The target is maleylpyruvate isomerase, an enzyme from actinomycetes. The site in question is a patch of helices and loops, rich in charged side chains, and the binder is an antibody Fv.

Target sequence: MSQPTRAALEWVRDDYEDLVRDADPRHLEAPSHGTRWTNRELLFHMWFGQRIARVMVPVMGGFSRLPAAVSHRYATALTWATAPYEWVNYAGSVAGARFAGLERARRWMARDTDWLLRWGEGASDADLGRGMSVPAGWDPYFQPWMSRAELLTWAPEHYRHHRRQLTLDRP

Starting design: VH: EVQLVQSGAEVKKPGASVKVSCKASGFTNPNGKYHWVRQRPGQGLEWIGWIRGGDDSTMFDPKFQGKARITVDASISTAYLELSRLRSDDTAVYYCSRKTLLYWGQGTLVTVSS VL: AVVMTQTPLSLPVTLGQPASISCKSSQSQLSEVGEYSLNWFQQRPGQSPKRLIYLLDKLSSGVPDRFSGSGSGTDFTLKISRVEAEDLGVYYCWQDLSKRVTFGQGTKLEIK

Predicted starting complex, target first:
Amino acid sequence: MSQPTRAALEWVRDDYEDLVRDADPRHLEAPSHGTRWTNRELLFHMWFGQRIARVMVPVMGGFSRLPAAVSHRYATALTWATAPYEWVNYAGSVAGARFAGLERARRWMARDTDWLLRWGEGASDADLGRGMSVPAGWDPYFQPWMSRAELLTWAPEHYRHHRRQLTLDRP
Amino acid sequence: EVQLVQSGAEVKKPGASVKVSCKASGFTNPNGKYHWVRQRPGQGLEWIGWIRGGDDSTMFDPKFQGKARITVDASISTAYLELSRLRSDDTAVYYCSRKTLLYWGQGTLVTVSS
Amino acid sequence: AVVMTQTPLSLPVTLGQPASISCKSSQSQLSEVGEYSLNWFQQRPGQSPKRLIYLLDKLSSGVPDRFSGSGSGTDFTLKISRVEAEDLGVYYCWQDLSKRVTFGQGTKLEIK
């Protein structure tokens, strides 16, 4: 993978560690800016984006071996499920923050980001070029077609987007 | 209420060492990052380094590498700055800080004179 | 190492008037994820520093909205829209992009 993408993933891992370790209880239950989540729930969701990236790597590998129309039809069908997906995404972050907690999310972020770093380090240009059609309406930073290389770039971009929405009074 | 309370003023001779303490209270995670910053008389701020609780990883300004040692005792929520081989130009107020320089201790005056 | 250069080093002001402080870094402060790691302190005489602004333009809790931060790349500005007596003191820009912190030299805001 590219050096900028590697550096961004390393930065995300380290930054999330600091955000969670320094979190103040007075600010965790405050509303985030521009979302339906508290800061606690948004922090959990920020990890969830890294997990999605990790899961999508082998999924893209599988779909890239099929005709492009197969993933296109699949992504088109998933686009019709956008409203249920948005509800699951919202409620999952609320439940995850409540029941798994941020200490687990901190460890999961490190594990999932380290996995992406190791996989991306060993991947060939051909492996990184494999991709599929995705339901672009599910995330503002998705494109209708995404390679694994673009997925690795998406993960820190998703993190950055939500990081600006935090109201933790963090420097 | 969050607080950082530092140890009292110190007077040292050149060549000595000093150890300043910083006790944290009211933080949700007592193992967070502690920064140390100094301010010499009439001068600006100088960052010394940080220690991250939980894994004890550290980072230092190159100027303080090998001169400063930063430790944390998580059981009492206390960080320490140790400076060795003190010189007169190490005379300064030494601050601890947490939550990426948001919360500050009251400062500890260290005077180094022959 | 990242060098932070402030101008002016001393800024005489009239109460009620705007003030502007410049900070220039030797390297871009744009992180690999598109965030600016540029921050501002206020230090009143005899007091610990107080963080005013973080991540370029976000006000710390309890900081009045007459303070604002802006900039891009290597050039940054702290503005006070209307200077009040409690605003007198020294202002520092600082960065933490590389996990190491560096400070500007400080700008002393004082009455004309």

Residues are numbered sequentially along each chain, not by an antibody scheme. Structures and binding changes alike are computed, not measured in the lab. The starting design has no reliable pose on the target, so its contacts are unknown.

What does heavy-chain Y103S + light-chain S60K do? It removes a ring from CDR-H3 and adds a charge to CDR-L2.

Prediction: This variant is expected to bind worse. It also lacks a reliable pose, so no contacts explain why.

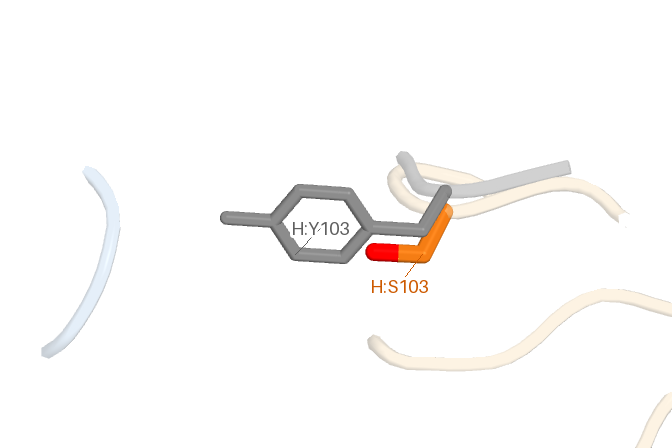
Heavy-chain Y103S, with the old binder overlaid on the new pose, old side chain gray and new orange; target residues, blue in these close-ups, are too distant to appear. In every panel, a dashed line is a polar contact in that particular model; the text counts only contacts that most of the models share.

How does heavy-chain N29L + R98H with light-chain S61M fare? The changes fall in CDR-H1, CDR-H3 and CDR-L2, respectively.

Prediction: It is expected to be a weaker binder, again without a dependable pose.

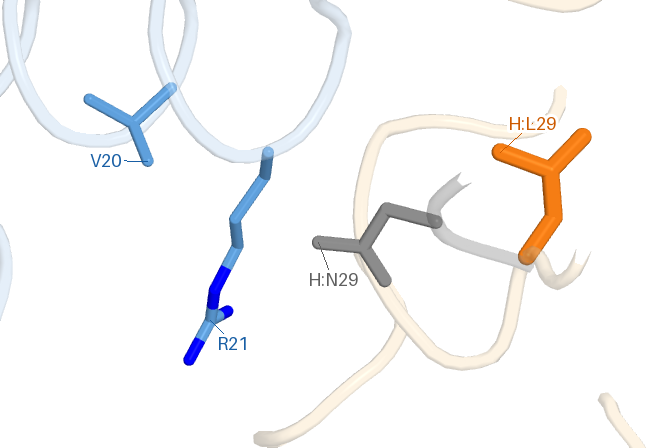
Heavy-chain N29L with target V20 and R21.

What about heavy-chain R98K + T100S with light-chain S60R? Conservative swaps in CDR-H3 accompany a new charge in CDR-L2.

Prediction: Affinity is expected to fall. The placement stays too uncertain to suggest a cause.

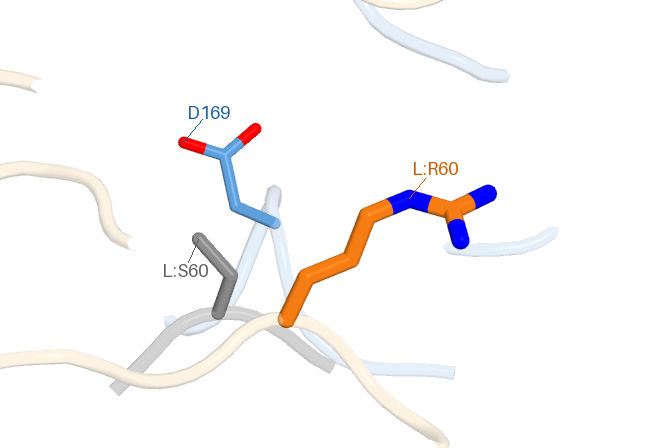
Light-chain S60R with target D169.

What happens with light-chain Y54S alone? It trims a framework tyrosine beside CDR-L2.

Prediction: This is a predicted loss. With no trustworthy pose, it cannot be traced to a contact.

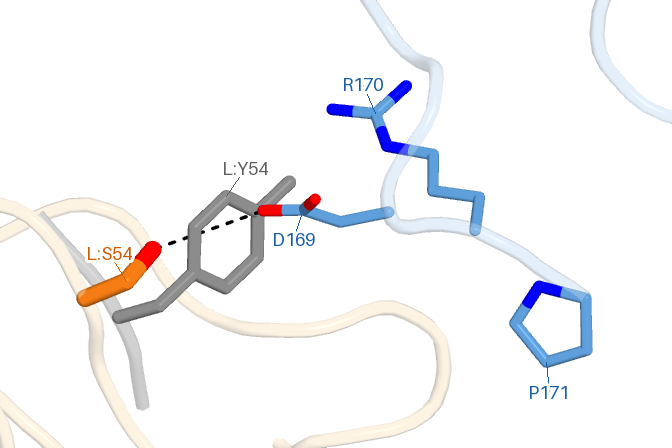
Light-chain Y54S with target D169, R170 and P171.

What does light-chain E32P + K58I + R100T do? Each light-chain CDR gives up a charged residue.

Prediction: The variant is predicted to bind better, takes on a defined pose and becomes the best design so far. Light-chain P32 rests against target A7, A8 and W11, light-chain I58 lies against target R164, and light-chain T100 makes no lasting contact. Proline plausibly suits that nonpolar patch better than glutamate, and isoleucine avoids putting a positive charge beside arginine, but their contributions cannot be separated.

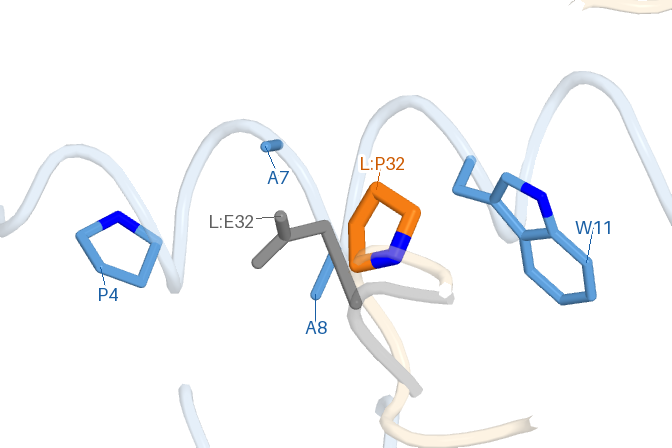
Light-chain E32P with target P4, A7, A8 and W11.

How does heavy-chain Y103F compare? The tyrosine packs against target H27 and hydrogen-bonds to it.

Prediction: Expected affinity is about the same, and the change is not kept. Phenylalanine retains the packing without the hydrogen bond, while heavy-chain D55 gains a salt bridge to target R21. The hydroxyl appears dispensable.

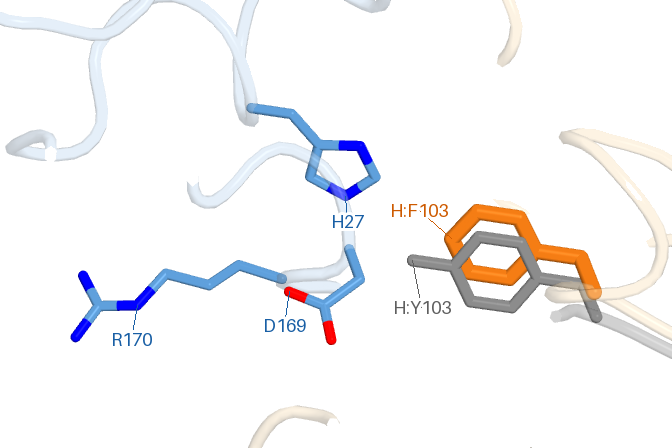
Heavy-chain Y103F with target H27, D169 and R170.

What about heavy-chain K99Q? This CDR-H3 lysine touches target D22 and hydrogen-bonds to target H27 and the L168 backbone.

Prediction: A large predicted gain makes this the best design so far. Glutamine keeps the hydrogen bonds and loses the contact with target D22. The contacts alone do not explain so large an effect, but a neutral side chain may be cheaper to bury than a lysine with no salt bridge.

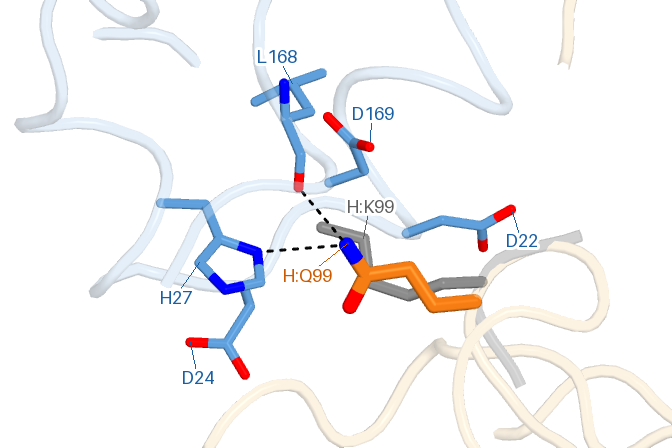
Heavy-chain K99Q with target D22, D24, H27, L168 and D169.

What does light-chain S60I do? The serine only grazes target D169.

Prediction: Binding is predicted to be essentially unchanged, so serine stays. Isoleucine does pack against target D169, but a nonpolar group probably gains little from an aspartate.

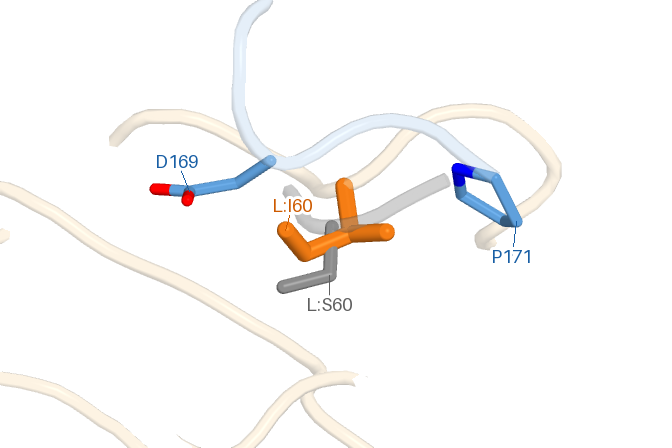
Light-chain S60I with target D169 and P171.

How does heavy-chain R52H fare? This CDR-H2 arginine forms salt bridges with target D18 and D22, while sitting near the like charge of target R21.

Prediction: The variant is predicted to bind more weakly. Histidine packs against target R21 and hydrogen-bonds to it, but the salt bridges vanish. Pairing with the aspartates seems worth more than relieving the repulsion.

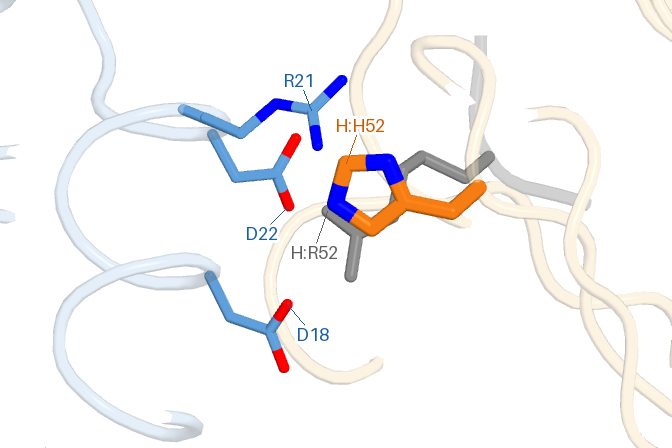
Heavy-chain R52H with target D18, R21 and D22.

What happens with heavy-chain G32T + light-chain V33F? The glycine brushes target R21 and D22, and the valine nestles against target A8, W11 and R160.

Prediction: This is expected to be a far weaker binder, and the pose becomes unreliable. Both changes add bulk at the interface, so crowding is plausible, though either could be responsible.

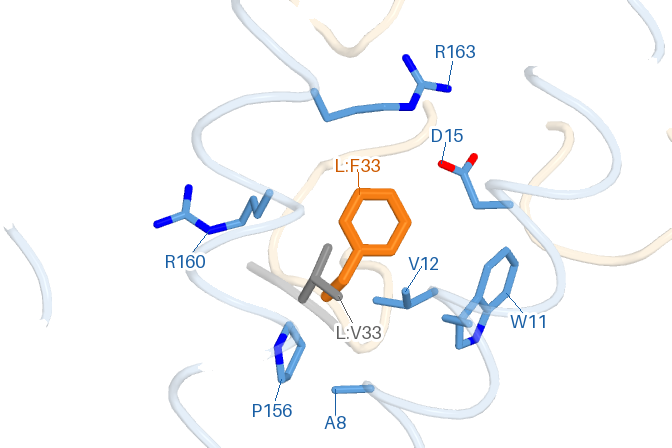
Light-chain V33F with target A8, W11, V12, D15, P156, R160 and R163.

What about heavy-chain R52M + light-chain G34T? The arginine bridges target D18 and D22, while the CDR-L1 glycine just reaches target R160.

Prediction: The pair is expected to reduce affinity sharply. Methionine only packs against target R21, and threonine still just reaches target R160. Packing is also lost between heavy-chain Y103 and target H27, and between light-chain S31 and target W11. The missing salt bridges probably matter, and threonine may also distort its loop.

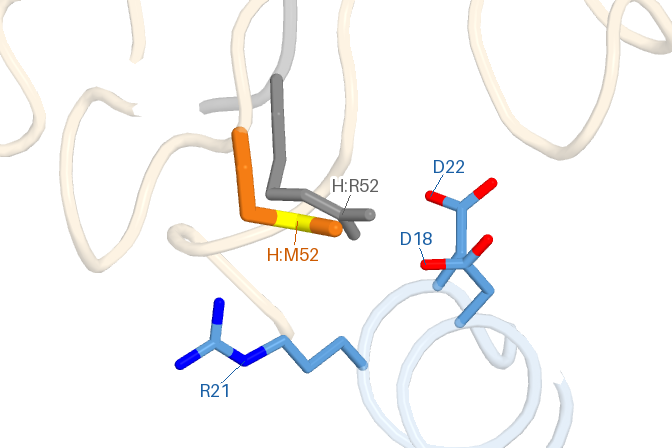
Heavy-chain R52M with target D18, R21 and D22.

What does light-chain Q29V do? This CDR-L1 glutamine has no persistent contact with the target.

Prediction: It is predicted to bind more tightly and becomes the best design so far. Valine makes no persistent contact either, so the contacts offer no explanation. It might help shape the loop that meets target W11.

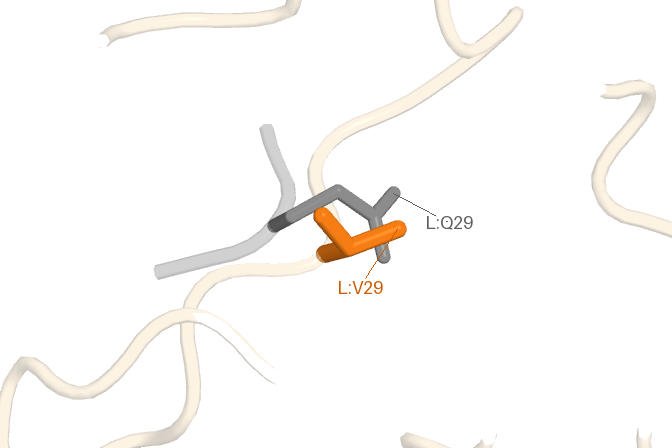
Light-chain Q29V, with no target residue near enough to draw.

How does light-chain P32M + S61D compare? The proline sits against target A7, A8 and W11, and the serine against target R170.

Prediction: The result is a large predicted loss. Methionine still meets target A7 and W11 but not A8. Aspartate adds a salt bridge to target R170, and heavy-chain Q99 gains packing on target H27. Losing proline's rigidity may outweigh these additions, although the aspartate could itself be harmful.

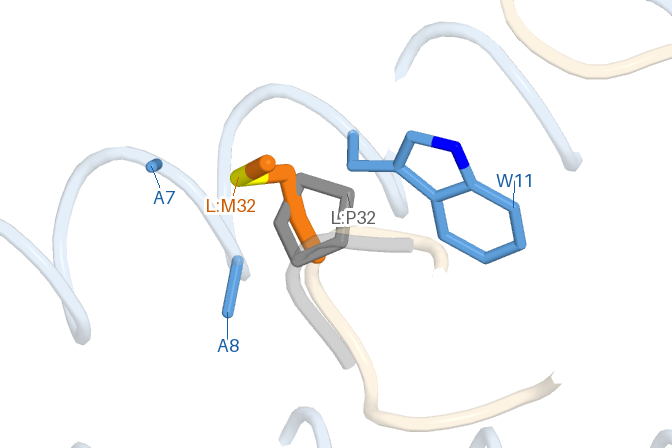
Light-chain P32M with target A7, A8 and W11.

What happens with heavy-chain R52A + D55N and light-chain Y54V? The arginine pairs with target D18 and D22, and the aspartate with target R21. The tyrosine packs against target D169 and hydrogen-bonds to it.

Prediction: The variant is predicted to bind worse. Alanine scarcely reaches target R21, and neither asparagine nor valine holds a contact. Stripping these polar interactions is the likely cause, though their shares are unknown.

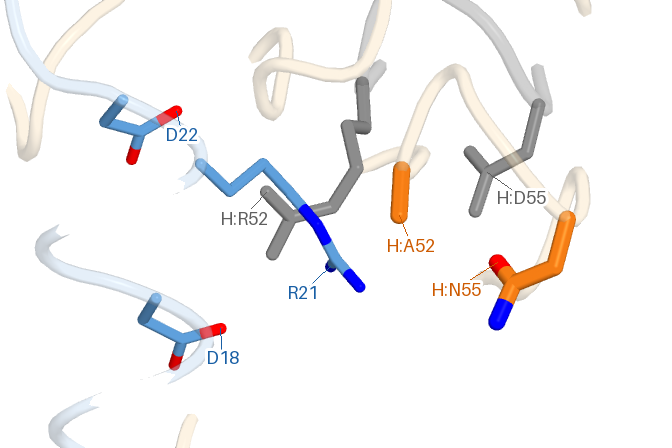
Heavy-chain R52A + D55N with target D18, R21 and D22.

What about heavy-chain Q99R + light-chain D57W? The glutamine now lightly touches target D22, A23, D24, H27 and L168, and the CDR-L2 aspartate forms a salt bridge with target R164.

Prediction: Binding is expected to be much worse, with no dependable pose left. Arginine restores a charge where lysine was disfavored, and tryptophan cannot form the salt bridge. Either could account for it.

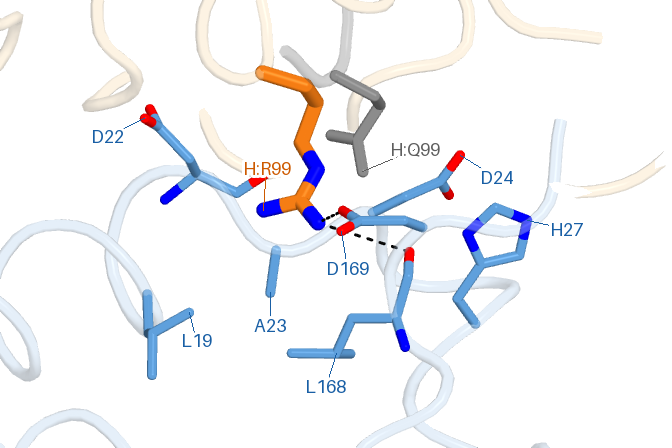
Heavy-chain Q99R with target L19, D22, A23, D24, H27, L168 and D169.

What does heavy-chain G32A + light-chain S98N do? The glycine skims target R21 and D22, and the CDR-L3 serine has no stable contact.

Prediction: The pair is expected to enhance affinity and is kept. Alanine packs against target D22, while asparagine makes no stable contact. Light-chain L55 and K99 also gain packing on target R164 and D18, respectively. A methyl group may fill a gap too small for threonine, but neither replacement for this glycine is tested alone.

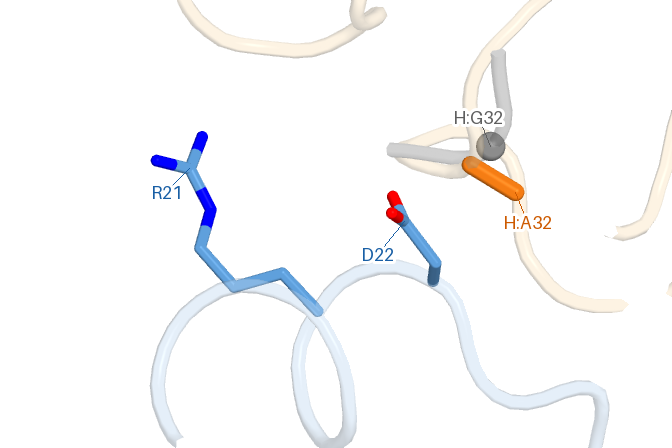
Heavy-chain G32A with target R21 and D22.

That variant is the best overall, carrying heavy-chain G32A + K99Q and light-chain Q29V + E32P + K58I + S98N + R100T. It has a confidently modelled interface and is predicted to bind far better than the starting design.

Final design: VH: EVQLVQSGAEVKKPGASVKVSCKASGFTNPNAKYHWVRQRPGQGLEWIGWIRGGDDSTMFDPKFQGKARITVDASISTAYLELSRLRSDDTAVYYCSRQTLLYWGQGTLVTVSS VL: AVVMTQTPLSLPVTLGQPASISCKSSQSVLSPVGEYSLNWFQQRPGQSPKRLIYLLDILSSGVPDRFSGSGSGTDFTLKISRVEAEDLGVYYCWQDLNKTVTFGQGTKLEIK

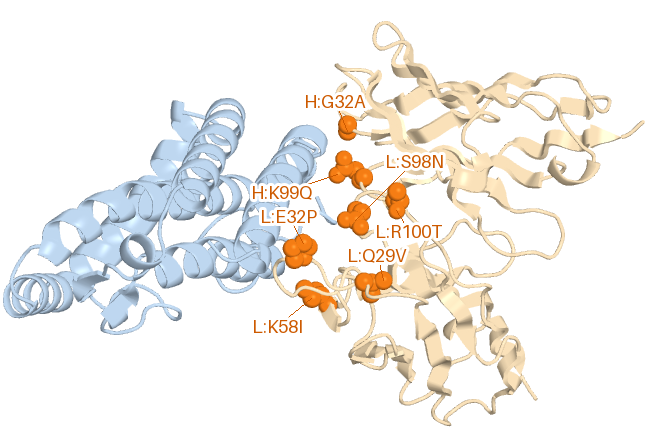
The final complex, with the target pale blue, the binder pale orange and the changed side chains as orange spheres.

So what does this target want? The predictions favor matching its charges. Target D18 and D22 pair with heavy-chain K33 and R52, and every variant replacing that arginine is predicted to bind worse. Light-chain K99 also pairs with target D18, and light-chain R51 with target D169. Acidic residues answer the target's arginines: heavy-chain D55 at R21, light-chain E35 at R163 and R164, and light-chain D57 at R164.

Elsewhere, the predictions favor compact nonpolar residues: light-chain P32 and V33 on the target patch around W11, light-chain I58 against target R164, and heavy-chain A32 against target D22, though none is tested alone. Beside target H27, they favor neutral glutamine at heavy-chain 99 and accept either tyrosine or phenylalanine at heavy-chain 103. Light-chain V29 is favored without a steady contact, and light-chain Y54 looks worth keeping.

They argue against a positive charge at heavy-chain 99 and, more tentatively, against extra bulk at light-chain 32 to 34 or anything larger than alanine at heavy-chain 32. An added contact or salt bridge does not by itself bring a predicted gain.